# Designing a nanobody against Shewanella NlpE

The target is the copper resistance protein NlpE from Shewanella, possibly a single domain of it.

Target sequence: MKNLWIMIALIIVGCGQQDISTIDTTSSSKTTLQWQGVYHGVFPCPSCDGMDTTLELTQPNQYTIHTIRLGTDPNPYRGSGTFKWDQSGNIIILDRGHIYQVYSDHLYLLDVKFRRIKGPDADRYRVDKIEGLGQQISPPNAE

The site is a face of beta strands bearing H40, D52, H66, I68 and L70, bordered by the G71–P76 loop and the chain's C-terminal stretch. The binder is a 113-residue nanobody.

Starting design: EVQLVESGGGVVQPGGSLRLSCVASRITFRIRSVAWYRQTPGNQRDWLATIYVAGRTTYADSVKGRFTVSRDNAKNTVYLQMNSLRPEDTALYYCRDLWNDYWGQGTLVTVSS

A model of the two together, with the target as the first chain:
């Protein structure tokens, strides 16, 4: 008895089993958002009426931060530096150590474990974009 | 260089009112948080009021209820409304940009009978 169909190991004579349709729909804040701009919010402050915080993000990976304790004669802290994106492209880490989750029109301050700050004031640990891309509020001659 | 420019100072009788204005010397400079100060000869500048970029305001106890700070973002201008003026309010009044620490040259307010 015969009828031996030799099913050859199926050779997928596909030249490209790659790739083309593997375009991933996953996108990151880094690649898809206009994250550059000026953000403002008031963080909780146990020893004051609030920490008025303004954060400017500019390309390539630079920031300027400005914080003022509310309620008295303002003594602003000003800092600037660089930031890094985490591996996801959704979180920035400032070289001063502050960590933010990046969305299209706001940032959330994160704890050192990259988690949202919890508690009754959790919603206050955010800054909202108040100015868009570019140097609209940057003084032309500040430098 | 950007400077702030105060205006609206003058001579007024006790109980009167004045409105001071604070603008930038350059039209392209966007004013953010601003604080008002005053100074008499031989003394340090005294903080009076602050308006923050989002519109929150804070006041020194000495002026609370009499002075009001406000902003008009369309005009890129900050105001200090001063009511119920007293002789001790006589001073040189300054606005200060808190983002870059720019100061104006001051506008004189004299309250005298």
């Amino acid at each position: 008895m015969k009828n031996l169909w030799i099913m050859i190991a199926l050779i997928i004579v596909g030249c490209g089993q790659q790739d083309i349709s593997t375009i991933d729909t996953t996108s990151s804040s880094k690649t898809t958002l206009q994250w550059q701009g000026v953000y403002h919010g008031v963080f909780p402050c146990p020893s004051c009426d609030g920490m008025d915080t303004t954060l400017e993000l500019t390309q390539p990976n630079q920031y300027t931060i400005h914080t003022i304790r509310l309620g008295t004669d303002p003594n602003p802290y000003r800092g600037s530096g660089t930031f890094k994106w985490d591996q996801s492209g959704n979180i920035i880490i400032l070289d001063r150590g502050h960590i933010y989750q990046v969305y299209s029109d706001h940032l959330y301050l994160l704890d050192v474990k990259f988690r949202r700050i919890k508690g009754p004031d959790a919603d206050r640990y955010r800054v909202d974009k108040i100015e868009g891309l570019g140097q609209q509020i940057s003084p032309p001659n500040a430098e | 260089e950007v400077q702030l420019v105060e205006s609206g100072g003058g001579v007024v009788q006790p109980g009167g009112s004045l409105r001071l204005s604070c603008v930038a010397s350059r039209i392209t400079f966007r004013i953010r948080s601003v604080a008002w100060y005053r100074q008499t000869p031989g003394n340090q500048r005294d903080w009076l009021a602050t308006i923050y970029v989002a519109g929150r305001t804070t006041y020194a106890d000495s002026v609370k209820g009499r002075f009001t700070v406000s902003r008009d973002n369309a005009k890129n201008t900050v105001y200090l409304q001063m009511n119920s003026l007293r002789p001790e309010d006589t001073a040189l009044y300054y606005c200060r940009d808190l983002w870059n620490d720019y100061w104006g040259q001051g506008t004189l307010v004299t309250v005298s009978s």

Both chains are numbered sequentially, with no antibody numbering scheme. Nothing here is measured in a lab: every structure and outcome is a computer prediction. Each design swaps binder residues in the baseline, the best design so far.

## Design 1: A54R

What verdict would you give A54R for predicted binding? Favourable; it goes up. In CDR2, alanine only grazes the target's H40. Arginine hydrogen-bonds to the H40 backbone, packs against H40, I130 and P140, and forms a salt bridge with D128, while its backbone bonds to that of E143. Its reach and charge probably both help. This becomes the baseline.

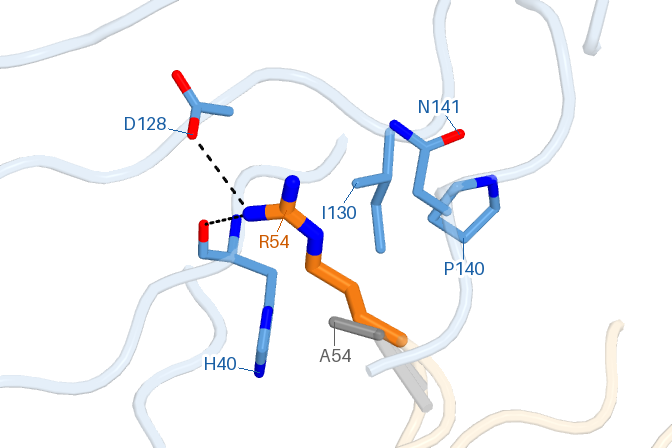
A54R near the target's H40, D128 and I130, with the old side chain gray, the new one orange and target residues blue. Here and below, any dashes link polar atoms that lie close in one sampled model; only those that persist from model to model count as bonds in the text.

## Design 2: R54K

Gain, loss or no change from R54K? A large predicted loss. The arginine's contacts with the target's H40 and D128 give way to a complex that cannot be modelled reliably. Lysine keeps the charge, which suggests that arginine's flat, hydrogen-bonding guanidinium group matters too.

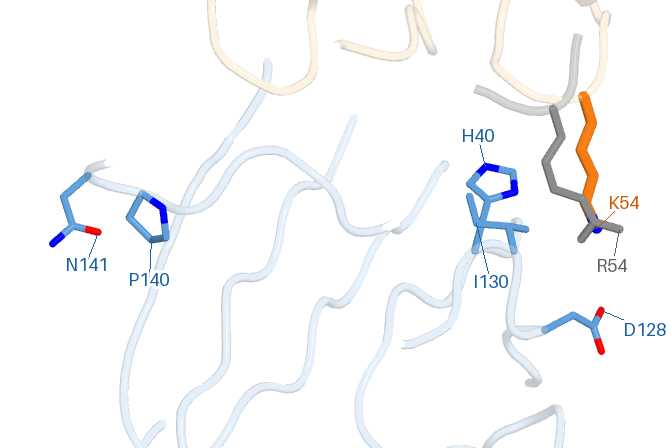
R54K near the target's H40, D128 and I130.

## Design 3: L98W

Assuming L98W were built, would it beat the baseline at binding? Probably not; it is predicted to fall far short. This CDR3 leucine rests on the target's I68 and P74. Tryptophan yields no dependable pose, perhaps because its double ring overfills that hydrophobic patch.

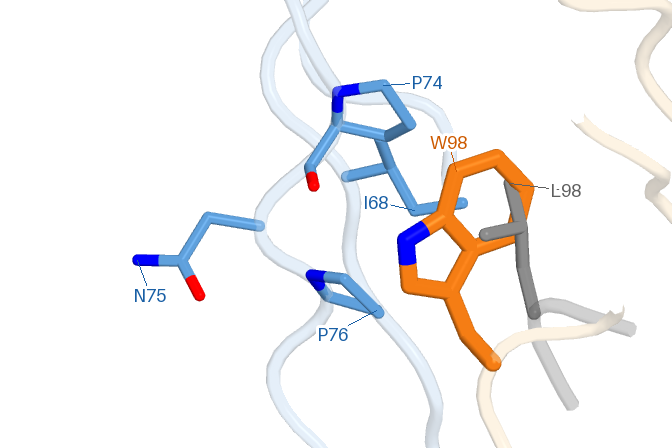
L98W laid onto the baseline pose, near the target's I68, P74 and P76.

## Design 4: R96Y

How does R96Y bind compared with the baseline? Much more weakly, by prediction. Arginine in CDR3 hydrogen-bonds to the backbone of the target's P74. With tyrosine the binder's placement is uncertain; a rigid ring may fit poorly beside this loop.

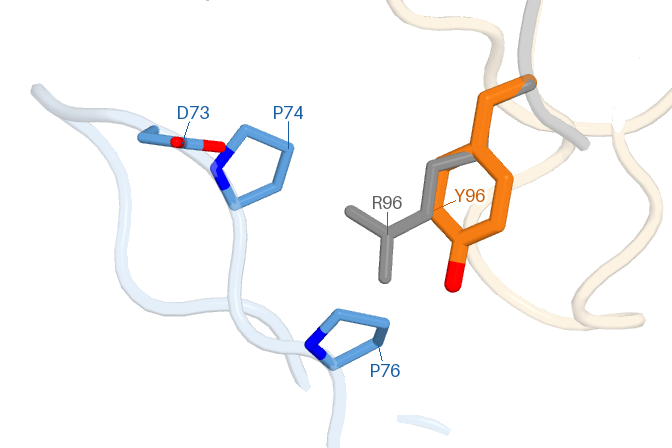
R96Y laid onto the baseline pose, near the target's D73, P74 and P76.

## Design 5: R30G+Y52F+L98I

Would R30G+Y52F+L98I make the binder better? Probably not; it looks far worse, with no convincing complex. In the baseline, R30 in CDR1 brushes the target's E131, Y52 in CDR2 lies against D52, I68 and L70, and L98 covers I68 and P74. The swaps remove a charge, drop a hydroxyl and move a branch point, and their effects cannot be separated.

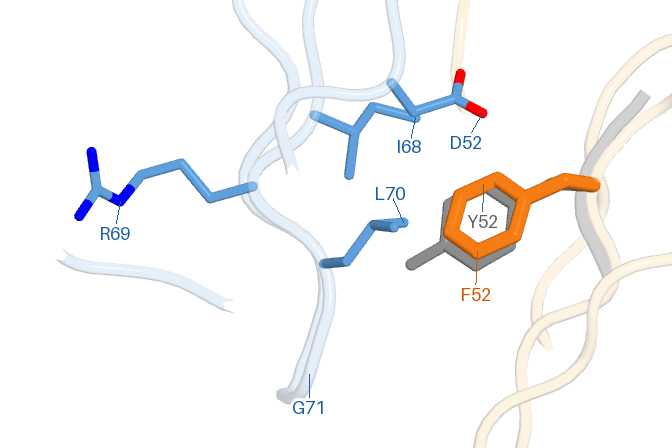
Y52F laid onto the baseline pose, near the target's D52, I68 and L70.

## Design 6: Y52H+R54F+L98M

What is the verdict on Y52H+R54F+L98M? Strongly unfavourable; predicted binding drops and no clear pose emerges. Phenylalanine cannot reproduce the salt bridge from R54 to the target's D128. But both residues covering the target's I68 also change, so no single swap takes the blame.

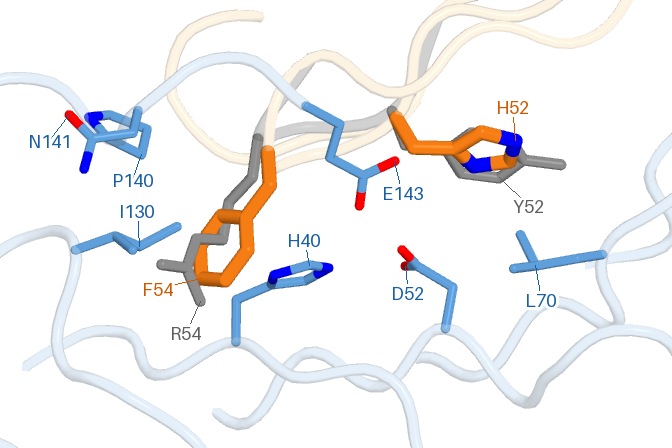
R54F and Y52H laid onto the baseline pose, near the target's H40, D52, L70 and I130.

## Design 7: R32S+S33N+L98I

Is R32S+S33N+L98I a gain, a loss or neither? A large computed loss, with the docking unresolved. In CDR1, serine cannot keep the salt bridge from R32 to the target's E131, and asparagine adds bulk where S33 skims the target's I68. L98I appears in two losing designs, but never alone.

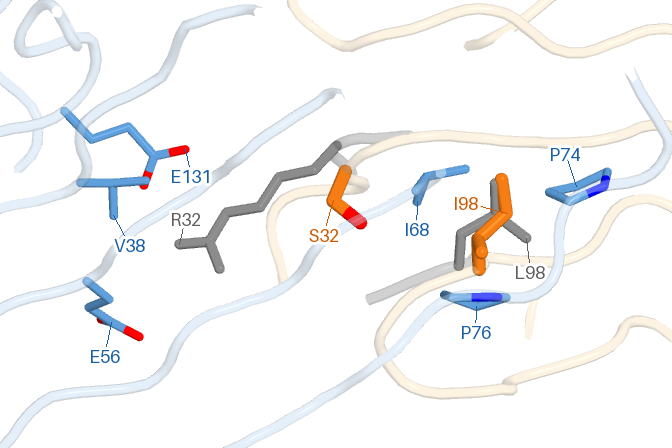
L98I and R32S laid onto the baseline pose, near the target's I68, P74, P76 and E131.

## Design 8: I31L+R56I+W99F

If built, would I31L+R56I+W99F outbind the baseline? Probably not; the prediction is far worse and gives no trustworthy pose. I31 in CDR1 has no steady contact to lose. R56 in CDR2 touches the target's L70 and pairs with E143, while W99 in CDR3 packs against T54, E56 and H66. Losing the charge or shrinking the ring could each matter.

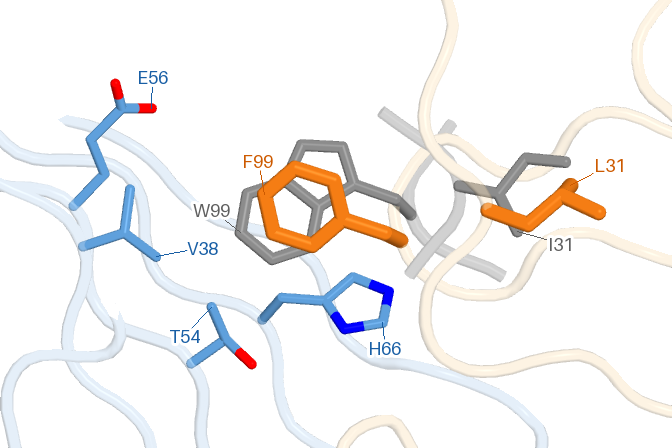
W99F and I31L near the target's V38, T54, E56 and H66.

## Design 9: I31L+Y52N+W99Y

How does I31L+Y52N+W99Y compare with the baseline? It is predicted to bind much more tightly. Binder position 31 still makes no steady contact. N52 trades tyrosine's broad packing for a hydrogen bond to the target's D52. Y99 keeps touching the target's H66, leaves T54 and E56, and packs against R78, which also replaces H66 as its backbone hydrogen-bond partner.

The binder's W47 and T58 gain contacts with the target's G71, while R32 loses its salt bridge and R96 its bond to P74. The smaller residue at 52 may let that loop sit closer, but the credit belongs to the set. All three swaps enter the baseline.

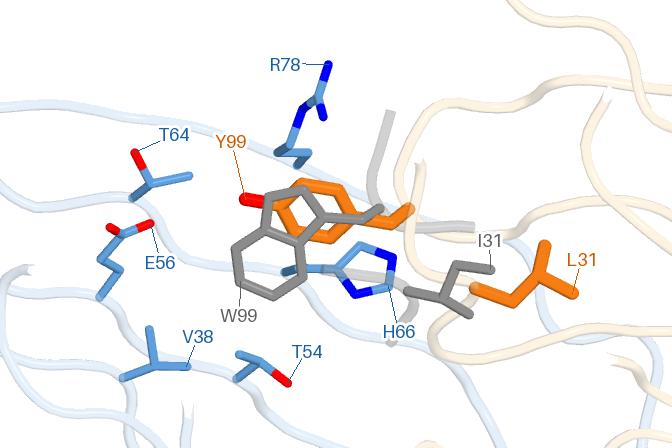
W99Y and I31L near the target's T54, E56, H66 and R78.

## Design 10: Y99N

Would Y99N improve the binder? Probably not; it looks much worse. Tyrosine lies against the target's H66 and R78, whereas asparagine leaves the complex poorly defined. Histidine and arginine both pack well with aromatic rings, a surface the small amide presumably cannot replace.

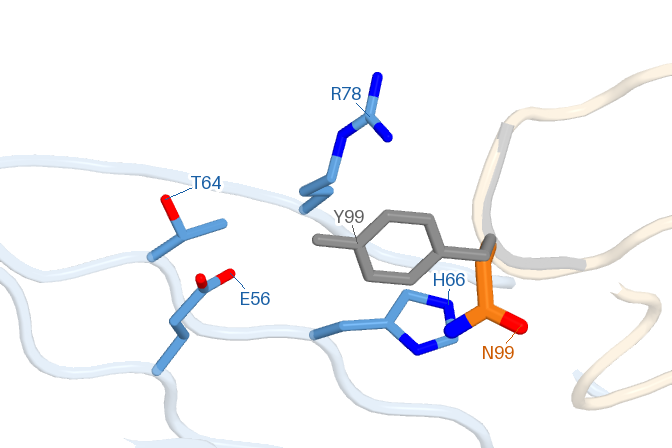
Y99N laid onto the baseline pose, near the target's T64, H66 and R78.

## Design 11: G55D

What verdict would you give G55D? Favourable; predicted binding rises. Neither residue at this CDR2 position touches the target steadily. Elsewhere, the binder's L31 gains packing against the target's E131, and Y99 loses its backbone bond to R78. These contacts do not explain the gain, though a change in loop shape might. G55D joins the baseline.

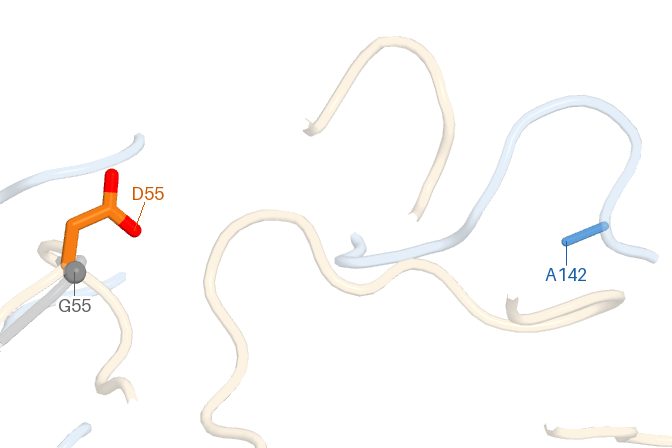
G55D near the target's A142.

## Design 12: S33E

Gain, loss or no change from S33E? A large predicted loss, without a settled pose. Serine sits just within reach of the target's D52 and I68. Glutamate probably brings too much bulk, and a like charge, into that space.

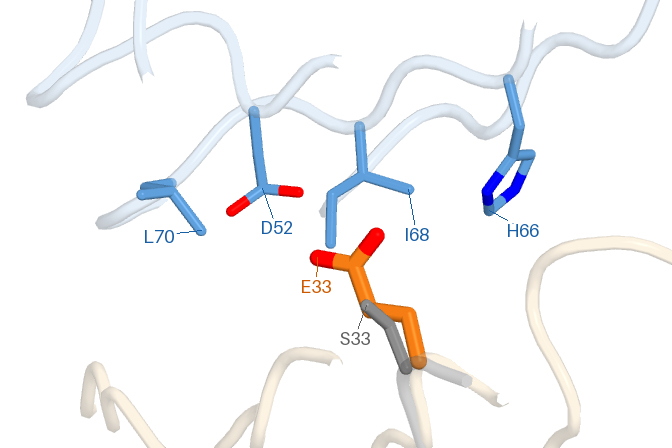
S33E laid onto the baseline pose, near the target's D52, H66 and I68.

## Design 13: R56W

Assuming R56W were built, would it beat the baseline at binding? Probably not; they are predicted to be about even. Arginine leans on the target's L70, while tryptophan reaches H40 and V42. One packing contact seems to compensate for another, and the baseline keeps arginine.

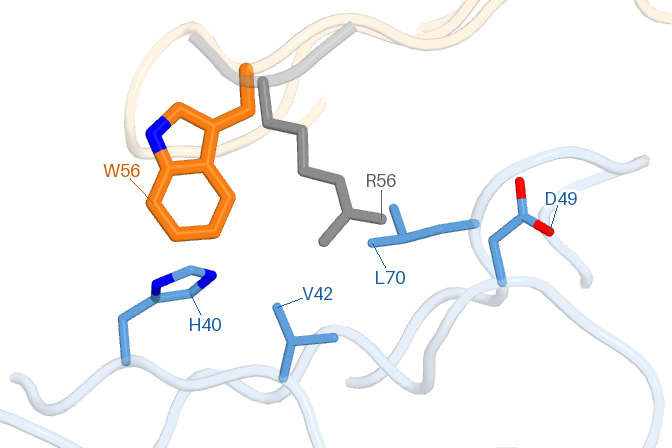
R56W near the target's H40, V42 and L70.

## Design 14: N52E

How does N52E bind relative to the baseline? More weakly, in the prediction. Asparagine packs against the target's D52 and hydrogen-bonds to it. Glutamate puts a negative charge there instead, likely turning attraction into repulsion.

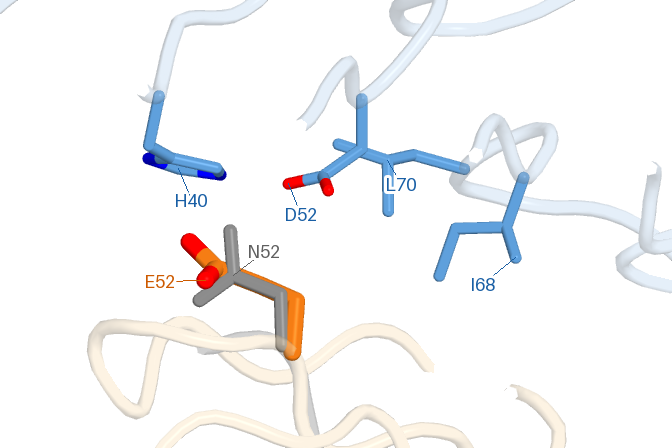
N52E near the target's D52, I68 and L70.

## Design 15: R32F

Would R32F make the binder better? Probably not; it looks unchanged. Arginine now only grazes the target's I137, whereas phenylalanine packs against G132, L133 and Q136, and the pose shifts. The binder's F29 and R30 gain contacts with Q136, and V53 with I130. However, R30 and L31 let go of the target's E131, and N52 loses its packing on D52. The trade appears to cancel out, so the baseline stands.

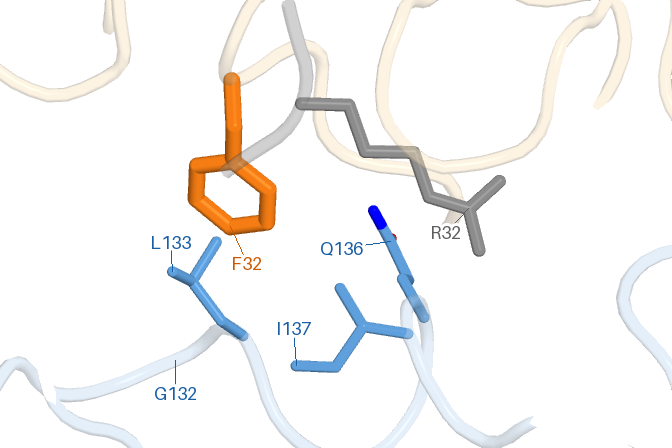
R32F near the target's G132, L133, Q136 and I137.

## Design 16: N52F

What is the verdict on N52F? Strongly unfavourable; computed binding falls. Phenylalanine packs against the target's D52, I68 and L70, as the original tyrosine did, but cannot form asparagine's hydrogen bond. The binder's W47 and T58 also lose the target's G71, and Y37 loses its packing on D73. This supports the idea that a ring at 52 holds the framework away from that loop.

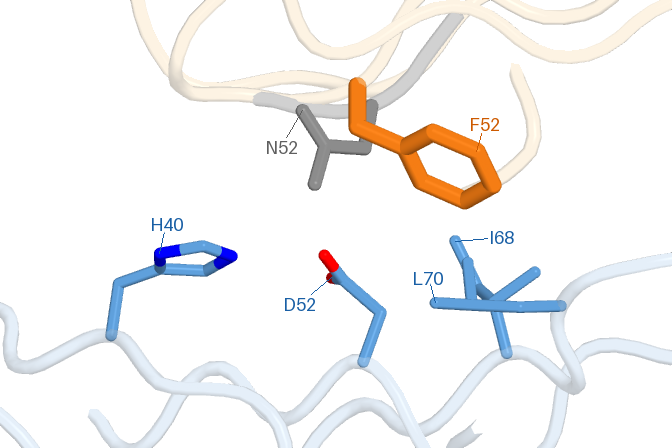
N52F near the target's D52, I68 and L70.

## Design 17: R54W

Does R54W bring a gain, a loss or no change? A large predicted loss. Like arginine in this baseline, tryptophan hydrogen-bonds to the target's H40 and packs against it, and it also reaches I130. Meanwhile, the binder's R30 loses its salt bridge to the target's E131, and L31 moves from E131 to L133 and Q136. Design 15 loses the same E131 contacts harmlessly, so the contacts leave this drop unexplained.

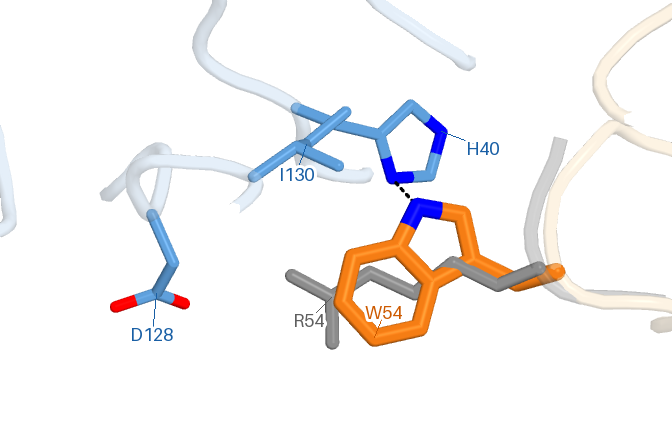
R54W near the target's H40, D128 and I130.

## Design 18: V53P

If built, would V53P outbind the baseline? Probably not; the prediction puts them about level. Both small nonpolar residues pack against the target's H40 from CDR2, and the loop seems to tolerate proline's rigidity. Valine stays.

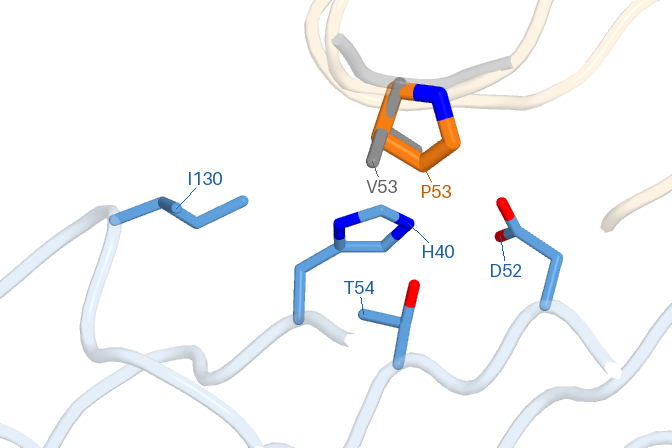
V53P near the target's H40, D52 and I130.

## The resulting binder

The best design is Design 11, carrying I31L+Y52N+A54R+G55D+W99Y. Its interface is modelled with confidence, and it is predicted to bind far better than the start.

Final sequence: EVQLVESGGGVVQPGGSLRLSCVASRITFRLRSVAWYRQTPGNQRDWLATINVRDRTTYADSVKGRFTVSRDNAKNTVYLQMNSLRPEDTALYYCRDLYNDYWGQGTLVTVSS

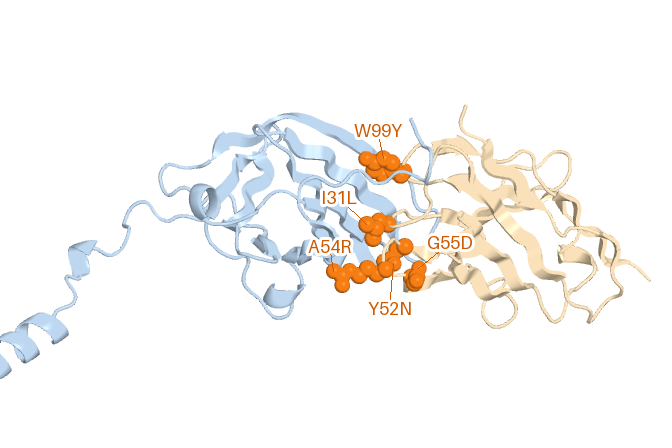
The final complex, with the target pale blue, the binder pale orange and side chains that differ from the start as orange spheres.

## What this target wants

In CDR2, the predictions favor a small, neutral hydrogen-bond donor at 52, asparagine, facing the target's D52. They favor arginine at 54 against the target's H40, and aspartate over glycine at 55, despite its lack of steady contact.

In CDR3, they favor leucine at 98 on the target's I68, P74 and P76, and an aromatic ring at 99, tyrosine in the best design, against H66 and R78. Arginine at 96 packs on the target's P76, and the binder's N100 hydrogen-bonds to R78.

The binder's Y37, W47 and T58 hold the target's G71–P74 stretch, while R30 and L31 meet E131, though none of these is tested alone. Binder positions 32, 53 and 56 each accept the one substitute tried singly.

The predictions disfavor acids at binder positions 33 and 52, phenylalanine at 52, lysine or tryptophan at 54, tyrosine at 96, tryptophan at 98 and asparagine at 99.